Designing a minibinder against SirA

A surface that mixes oily and charged side chains poses a chemical problem: a binder must cover the nonpolar parts while offering the charges partners to replace the water they lose. The largely helical site considered here is such a surface. It belongs to SirA, the sporulation inhibitor of replication protein from Virgibacillus.

Target sequence: MDAYSIYWIKEEVAAHYFHKSNLLYHFFKDYRNDLSNDILKKQFNYITRSFPESRLISHIKNYYNNAFMLQFNGSQLIIHQKKTYISLHMDEKQLKFRCNSLQDAEEILFPMLRSFHSNLFITGRNVNNFGWISPIITSNHGNQSEQVLYSFL

Starting minibinder, 92 residues: MADILKFELTVRDEDGEEFTRDVVYKRREDDGDVVYDVIKAEEDEDGVEFGYLLLIDAEDENGNPPLDDIIFALELQGLELLDADVYPIEEE

Backbone model:
């Protein structure tokens, strides 16, 4: 299974590095590979937000309907839909998940996370895959016409 | 070509106090990208440190990284960049 981390990026940082996602990926890769590096730790803390676990758990419980089964075990969650499942671990400064494919994550997990917040950045832990969970949307003036901008480059 | 660049930055804080900070970057290539990583940053006596994301993906015509990422990182910490001196150094 592929393993991923999700970081909640501060708005100003996300706006600045939206089109420089490869730089964020390299930063988080370096951070994970050198946890004793005080510079990387301080950089990490400055650019990321903390996940409020209780609010996130409430959001999850309110988001999923009867088509899904949720199994909570402390900070761990398993989300089932039919024969497909995603395991999610909730930490203060990151979310970790495992999946057989990002398509499964796109069907089961990412829509819920997008409704929580848009500035979530995903990095592969054992694969070279990364990106924003959604495009940054600069305006939404009605309830009908939020455009999803794809940030491919 | 130098792989390591030292930036001597003159900055001003929110109280209008001016001081100097040094940051050292190391150039590397990864998956066809050129990036500069912070390998050393000075912490002063009041504990103010650069919480830099200093991943610079472009070089100017002289082979130096552009200052826009540094300016952004300083502004994130409430610091204004007043001056920058950049030069190569050697690592052991």

Every gain, loss and unchanged result below, like every structure, is computed rather than measured. Each mutant is compared with the parent, the best design up to that point, and all swaps are in the binder.

1. What does G51V do in a binder loop? Prediction: affinity stays about the same. Gly51 only grazes target Gln43, whereas valine rests against both Gln43 and Lys42. The added contact brings no clear benefit, and the parent stays.

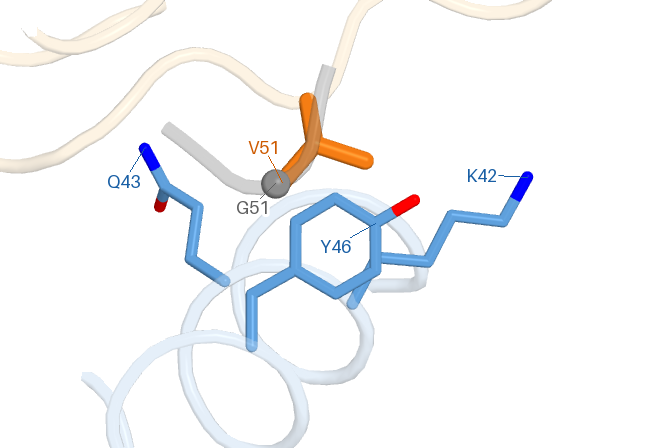
G51V beside target Lys42, Gln43 and Tyr46, with the old side chain in gray, the new one in orange and target residues in blue. These views use one predicted model apiece and draw its polar contacts as dashes; the text goes by what most predictions agree on, which may be fewer bonds.

2. How does L76K fare in the binder's first helix? Prediction: binding is essentially unchanged. Leu76 brushes target Glu12, Val13 and Tyr46; lysine lies against Glu12 and Tyr46 and forms a salt bridge with the glutamate. That pairing may only repay the cost of shedding water, and leucine is retained.

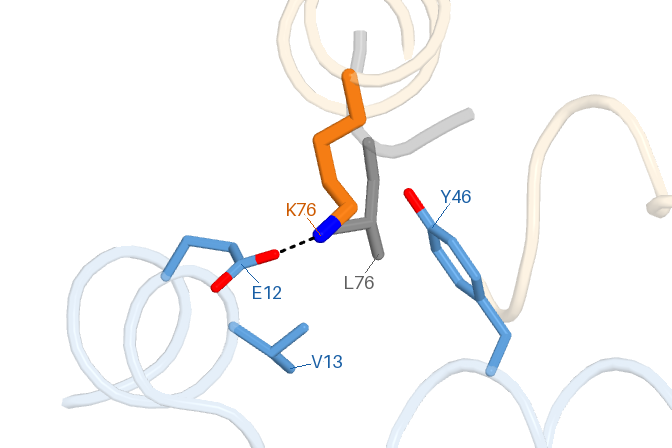
L76K with target Glu12, Val13 and Tyr46.

3. What comes of two methionines, V35M/D69M? Prediction: the pair weakens binding. In the parent, Val35 on the third strand touches target Leu23 and His26, while Asp69 on the first helix hydrogen-bonds to target His16 and pairs with Lys20. The mutant cannot be placed reliably and is dropped, with neither swap singled out as the cause.

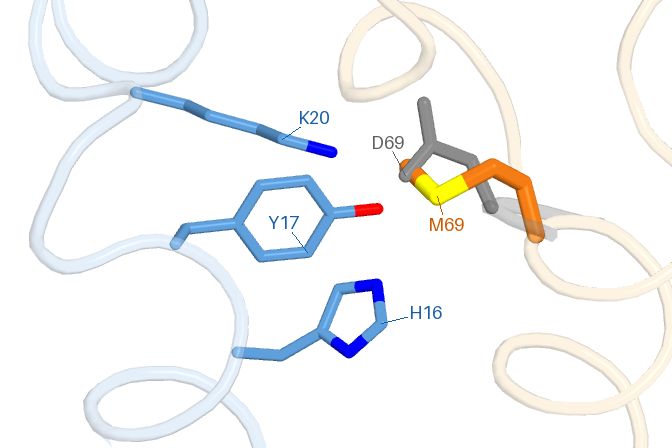
D69M with target His16, Tyr17 and Lys20.

4. Does removing a loop charge with E49Q matter? Prediction: affinity holds about level. Glutamine keeps Glu49's contact with target Lys42 but gives up the salt bridge, which suggests that this bridge contributes little. The parent is kept.

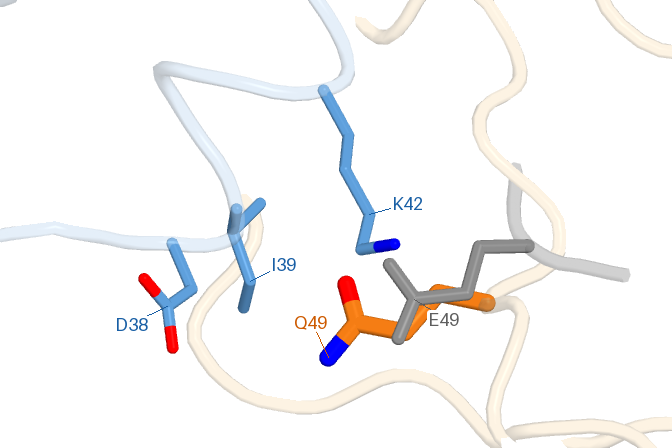
E49Q near target Asp38, Ile39 and Lys42.

5. What happens when Y52R trades a loop aromatic for a positive charge? Prediction: affinity falls. Tyr52 leans on target Gln43 and makes a backbone hydrogen bond to it. The mutant has no dependable bound model, so the reason remains open, and tyrosine stays.

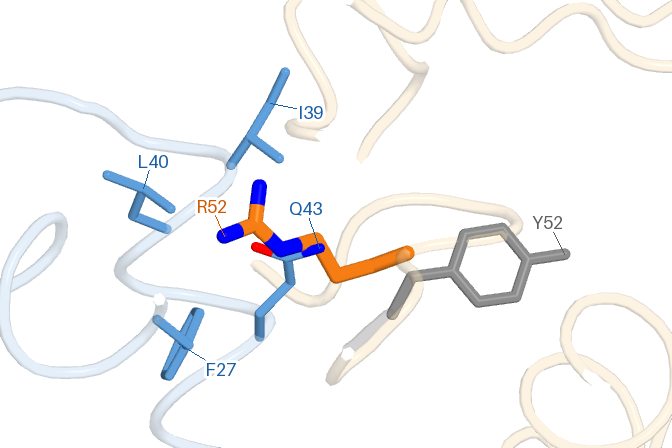
Y52R laid onto the parent's pose, with target Phe27, Ile39, Leu40 and Gln43.

6. How does the helix take D69Y? Prediction: binding weakens, so the swap is discarded. No trustworthy pose emerges, but tyrosine cannot reproduce Asp69's salt bridge to target Lys20, and its ring may be too bulky to preserve the hydrogen bond to His16.

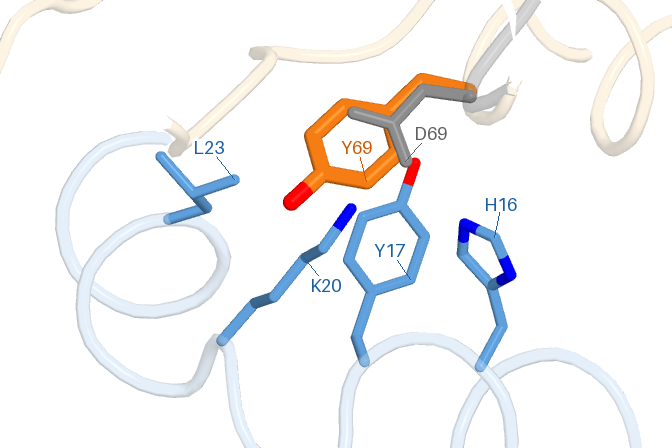
D69Y laid onto the parent's pose, with target His16, Tyr17, Lys20 and Leu23.

7. What does V35Y do on the third strand? Prediction: the swap strengthens binding, and this mutant becomes the parent. Tyrosine meets target Leu23 and His26 as valine does, probably covering them more fully. Elsewhere, binder Tyr52 gains contact with target Tyr46, binder Leu54 reaches target Ile47, and binder Asp57 pairs with target Lys20. Hydrogen bonds from binder Asp30 to target His26 and from the Tyr52 backbone to target Gln43 are lost.

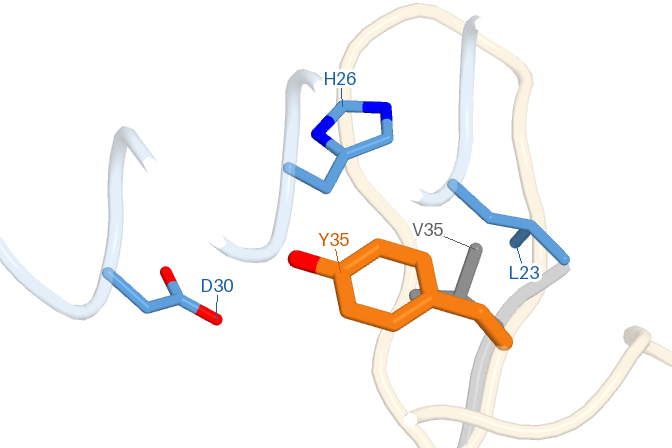
V35Y with target Leu23, His26 and Asp30.

8. What about an amide at the same position, Y35N? Prediction: affinity falls sharply, and Tyr35 stays. The mutant's placement is uncertain, but asparagine is plausibly too small and polar to replace the ring against target Leu23 and His26.

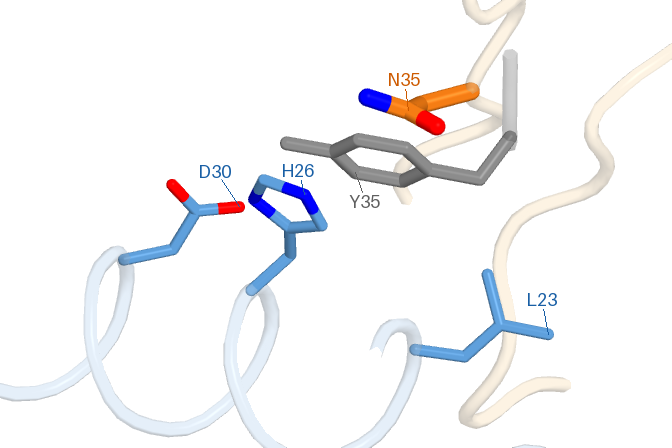
Y35N with target Leu23, His26 and Asp30.

9. What follows when F72Y adds a hydroxyl on the helix? Prediction: binding is much weaker. Phe72 nestles among target Glu12, Val13, His16 and Tyr17, where a hydroxyl may lack room or a partner. There is no reliable model of the mutant complex to confirm this, and phenylalanine is kept.

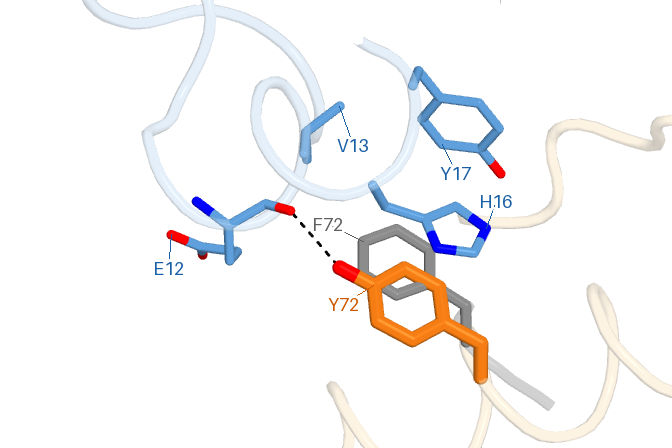
F72Y among target Glu12, Val13, His16 and Tyr17.

10. How does I39L/D69N compare with the parent? Prediction: affinity drops steeply, and neither swap is kept. Binder residue 39, on the third strand, only skims target Ile39 either way. Asn69 retains the hydrogen bond to target His16 but loses the salt bridge to Lys20. Binder Asp30 also loses its bridge to target Lys29, and binder Asp33 leaves target Asn22. The missing charge at 69 is a likely factor, consistent with the other mutants there, though this pair does not isolate it.

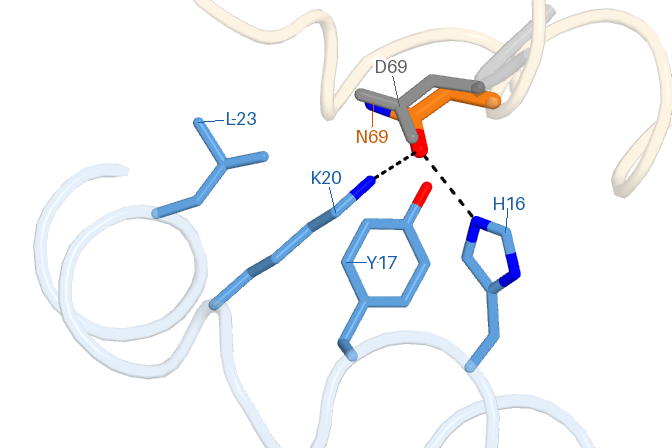
D69N with target His16, Tyr17, Lys20 and Leu23.

11. What do the loop swaps D46Q/G51E bring? Prediction: little changes in affinity, so the parent stands. Residue 46 has no lasting target contact in either form. Glu51 makes a salt bridge to target Lys42 that glycine cannot, but binder Asp57 loses target Lys20, and the binder's Leu55 backbone loses its hydrogen bond to target Tyr17. These shifts may cancel.

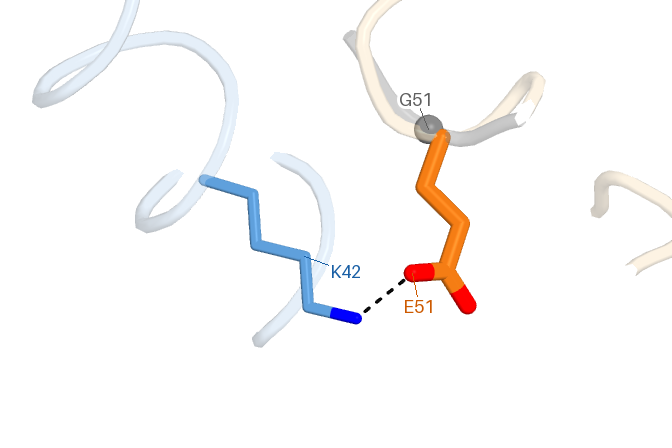
G51E beside target Lys42.

12. And what of D46Q/L54F, also in loops? Prediction: binding is comparable to the parent's. Gln46 again has no steady partner. Leu54 touches target Tyr17 and Ile47, and phenylalanine extends this to Leu24, Phe27 and Gln43. Binder Glu43 gains a bridge to target Lys42, while binder Asp57 slips off target Leu23. Leucine appears to be enough here, and neither swap is adopted.

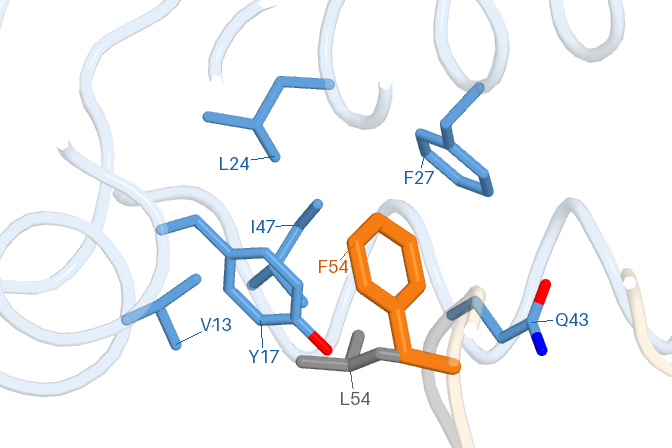
L54F among target Val13, Tyr17, Leu24, Phe27, Gln43 and Ile47.

13. Where does another loop pair, E49I/L55H, lead? Prediction: affinity rises, and both swaps pass into the parent. Residue 49 makes no steady contact before or after. Leu55 touches target Phe27 and bonds to Tyr17 through its backbone; histidine instead lies against target His26 and Phe27 and hydrogen-bonds to target Asp30. Binder Glu43 gains a bridge to target Lys42, while binder Asp33 leaves target Asn22 and binder Asp57 no longer rests on target Lys20. Histidine's blend of ring and polar atoms may explain the gain, but it is not tested alone.

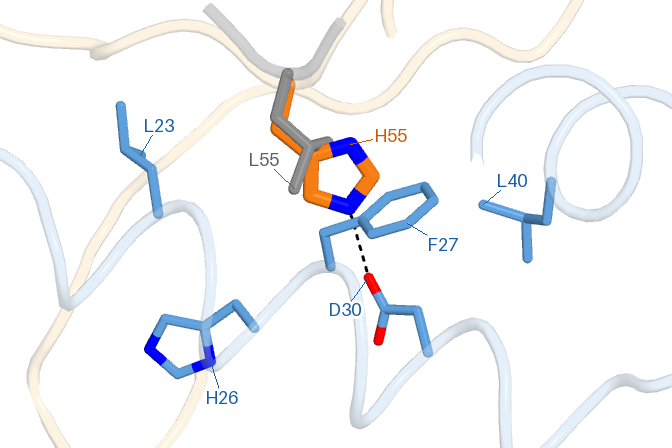
L55H with target Leu23, His26, Phe27, Asp30 and Leu40.

14. What is the effect of L53K/D68P? Prediction: binding weakens greatly, and the parent stays. Loop residue Leu53 makes a backbone hydrogen bond to target Gln43, and helix residue Asp68 pairs with target Lys20. Proline removes that charge and could disturb the helix, but the mutant has no credible pose and the two effects cannot be separated.

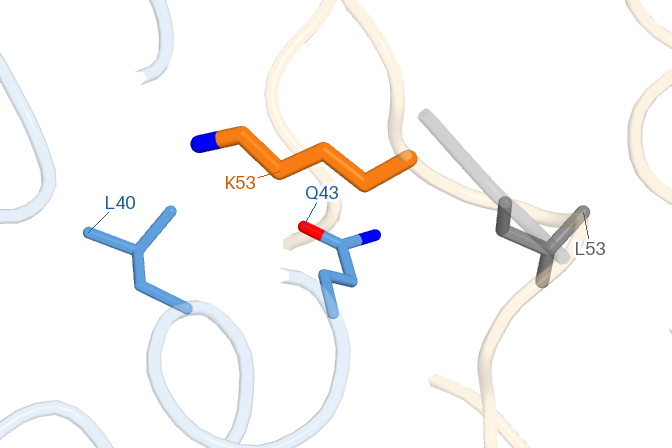
L53K near target Leu40 and Gln43.

15. What does reversing a charge with D37R do on the third strand? Prediction: it strengthens binding, making this mutant the parent. Asp37 sits close to the like charge of target Asp30. Arginine forms salt bridges with target Asp30 and Asp34 and rests against Leu40, apparently turning repulsion into attraction.

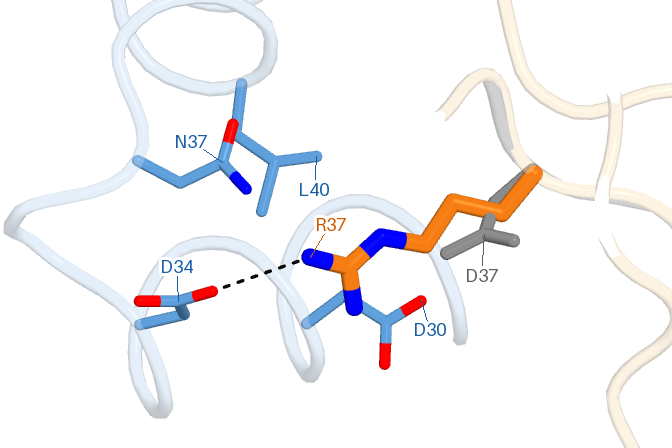
D37R with target Asp30, Asp34, Asn37 and Leu40.

16. How does L53K behave alone? Prediction: affinity falls a long way, so leucine remains. The backbone hydrogen bond to target Gln43 survives, and binder Asp69 merely loses its packing against target Lys20. The contacts do not account for so large a drop; one possibility is that this position tolerates a charge poorly.

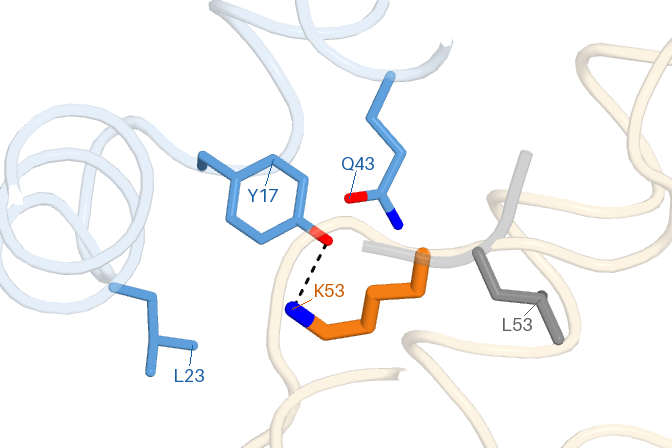
L53K with target Tyr17, Leu23 and Gln43.

17. What does Y35R make of the strand contact? Prediction: the swap weakens binding and is set aside. In this parent, Tyr35 lies against target His26 and hydrogen-bonds to target Asp30. Arginine touches target Leu23 and His26 without that bond. Binder Asp30 also loses its bridge to target Lys29, and binder Asp69 its packing against target Lys20. A rigid ring seems to suit this spot better than a flexible charged chain.

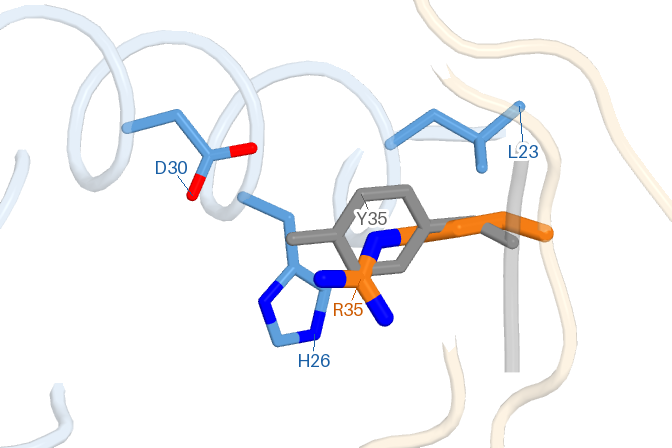
Y35R with target Leu23, His26 and Asp30.

The best design overall is mutant 15, which carries V35Y/D37R/E49I/L55H and is predicted to bind far more strongly than the start.

Final sequence: MADILKFELTVRDEDGEEFTRDVVYKRREDDGDVYYRVIKAEEDEDGVIFGYLLHIDAEDENGNPPLDDIIFALELQGLELLDADVYPIEEE

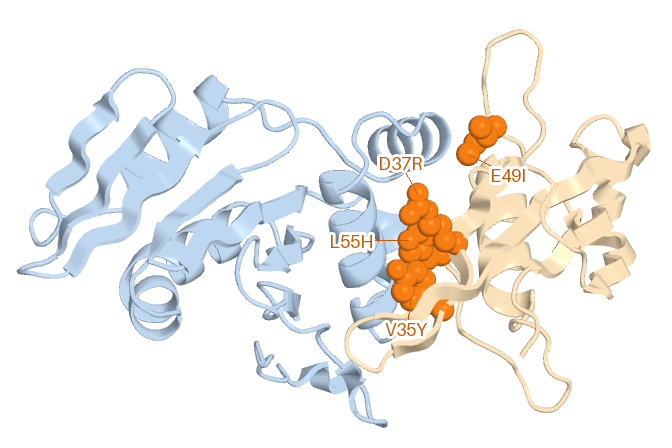
The final complex, with the target in pale blue, the binder in pale orange and side chains that differ from the start as orange spheres.

Against SirA, the predictions favor a binder that complements target His26, Phe27, Asp30 and Asp34. That means tyrosine at binder position 35, arginine at 37 and probably histidine at 55, all of which offer target Asp30 a polar partner. On the binder's helix, they favor phenylalanine at 72 and aspartate at 69, facing target His16 and Lys20. In the binder's loop, they favor keeping Tyr52 and Leu53, with a hydrophobic side chain at 54.

The choices to avoid in the binder, by the same predictions, are an acid at 37, asparagine or arginine at 35, a hydroxyl on the ring at 72, positive charge at 52 or 53 and, most likely, a neutral residue at 69. Extra contacts from positions 51 and 76, even salt bridges, are expected to add little.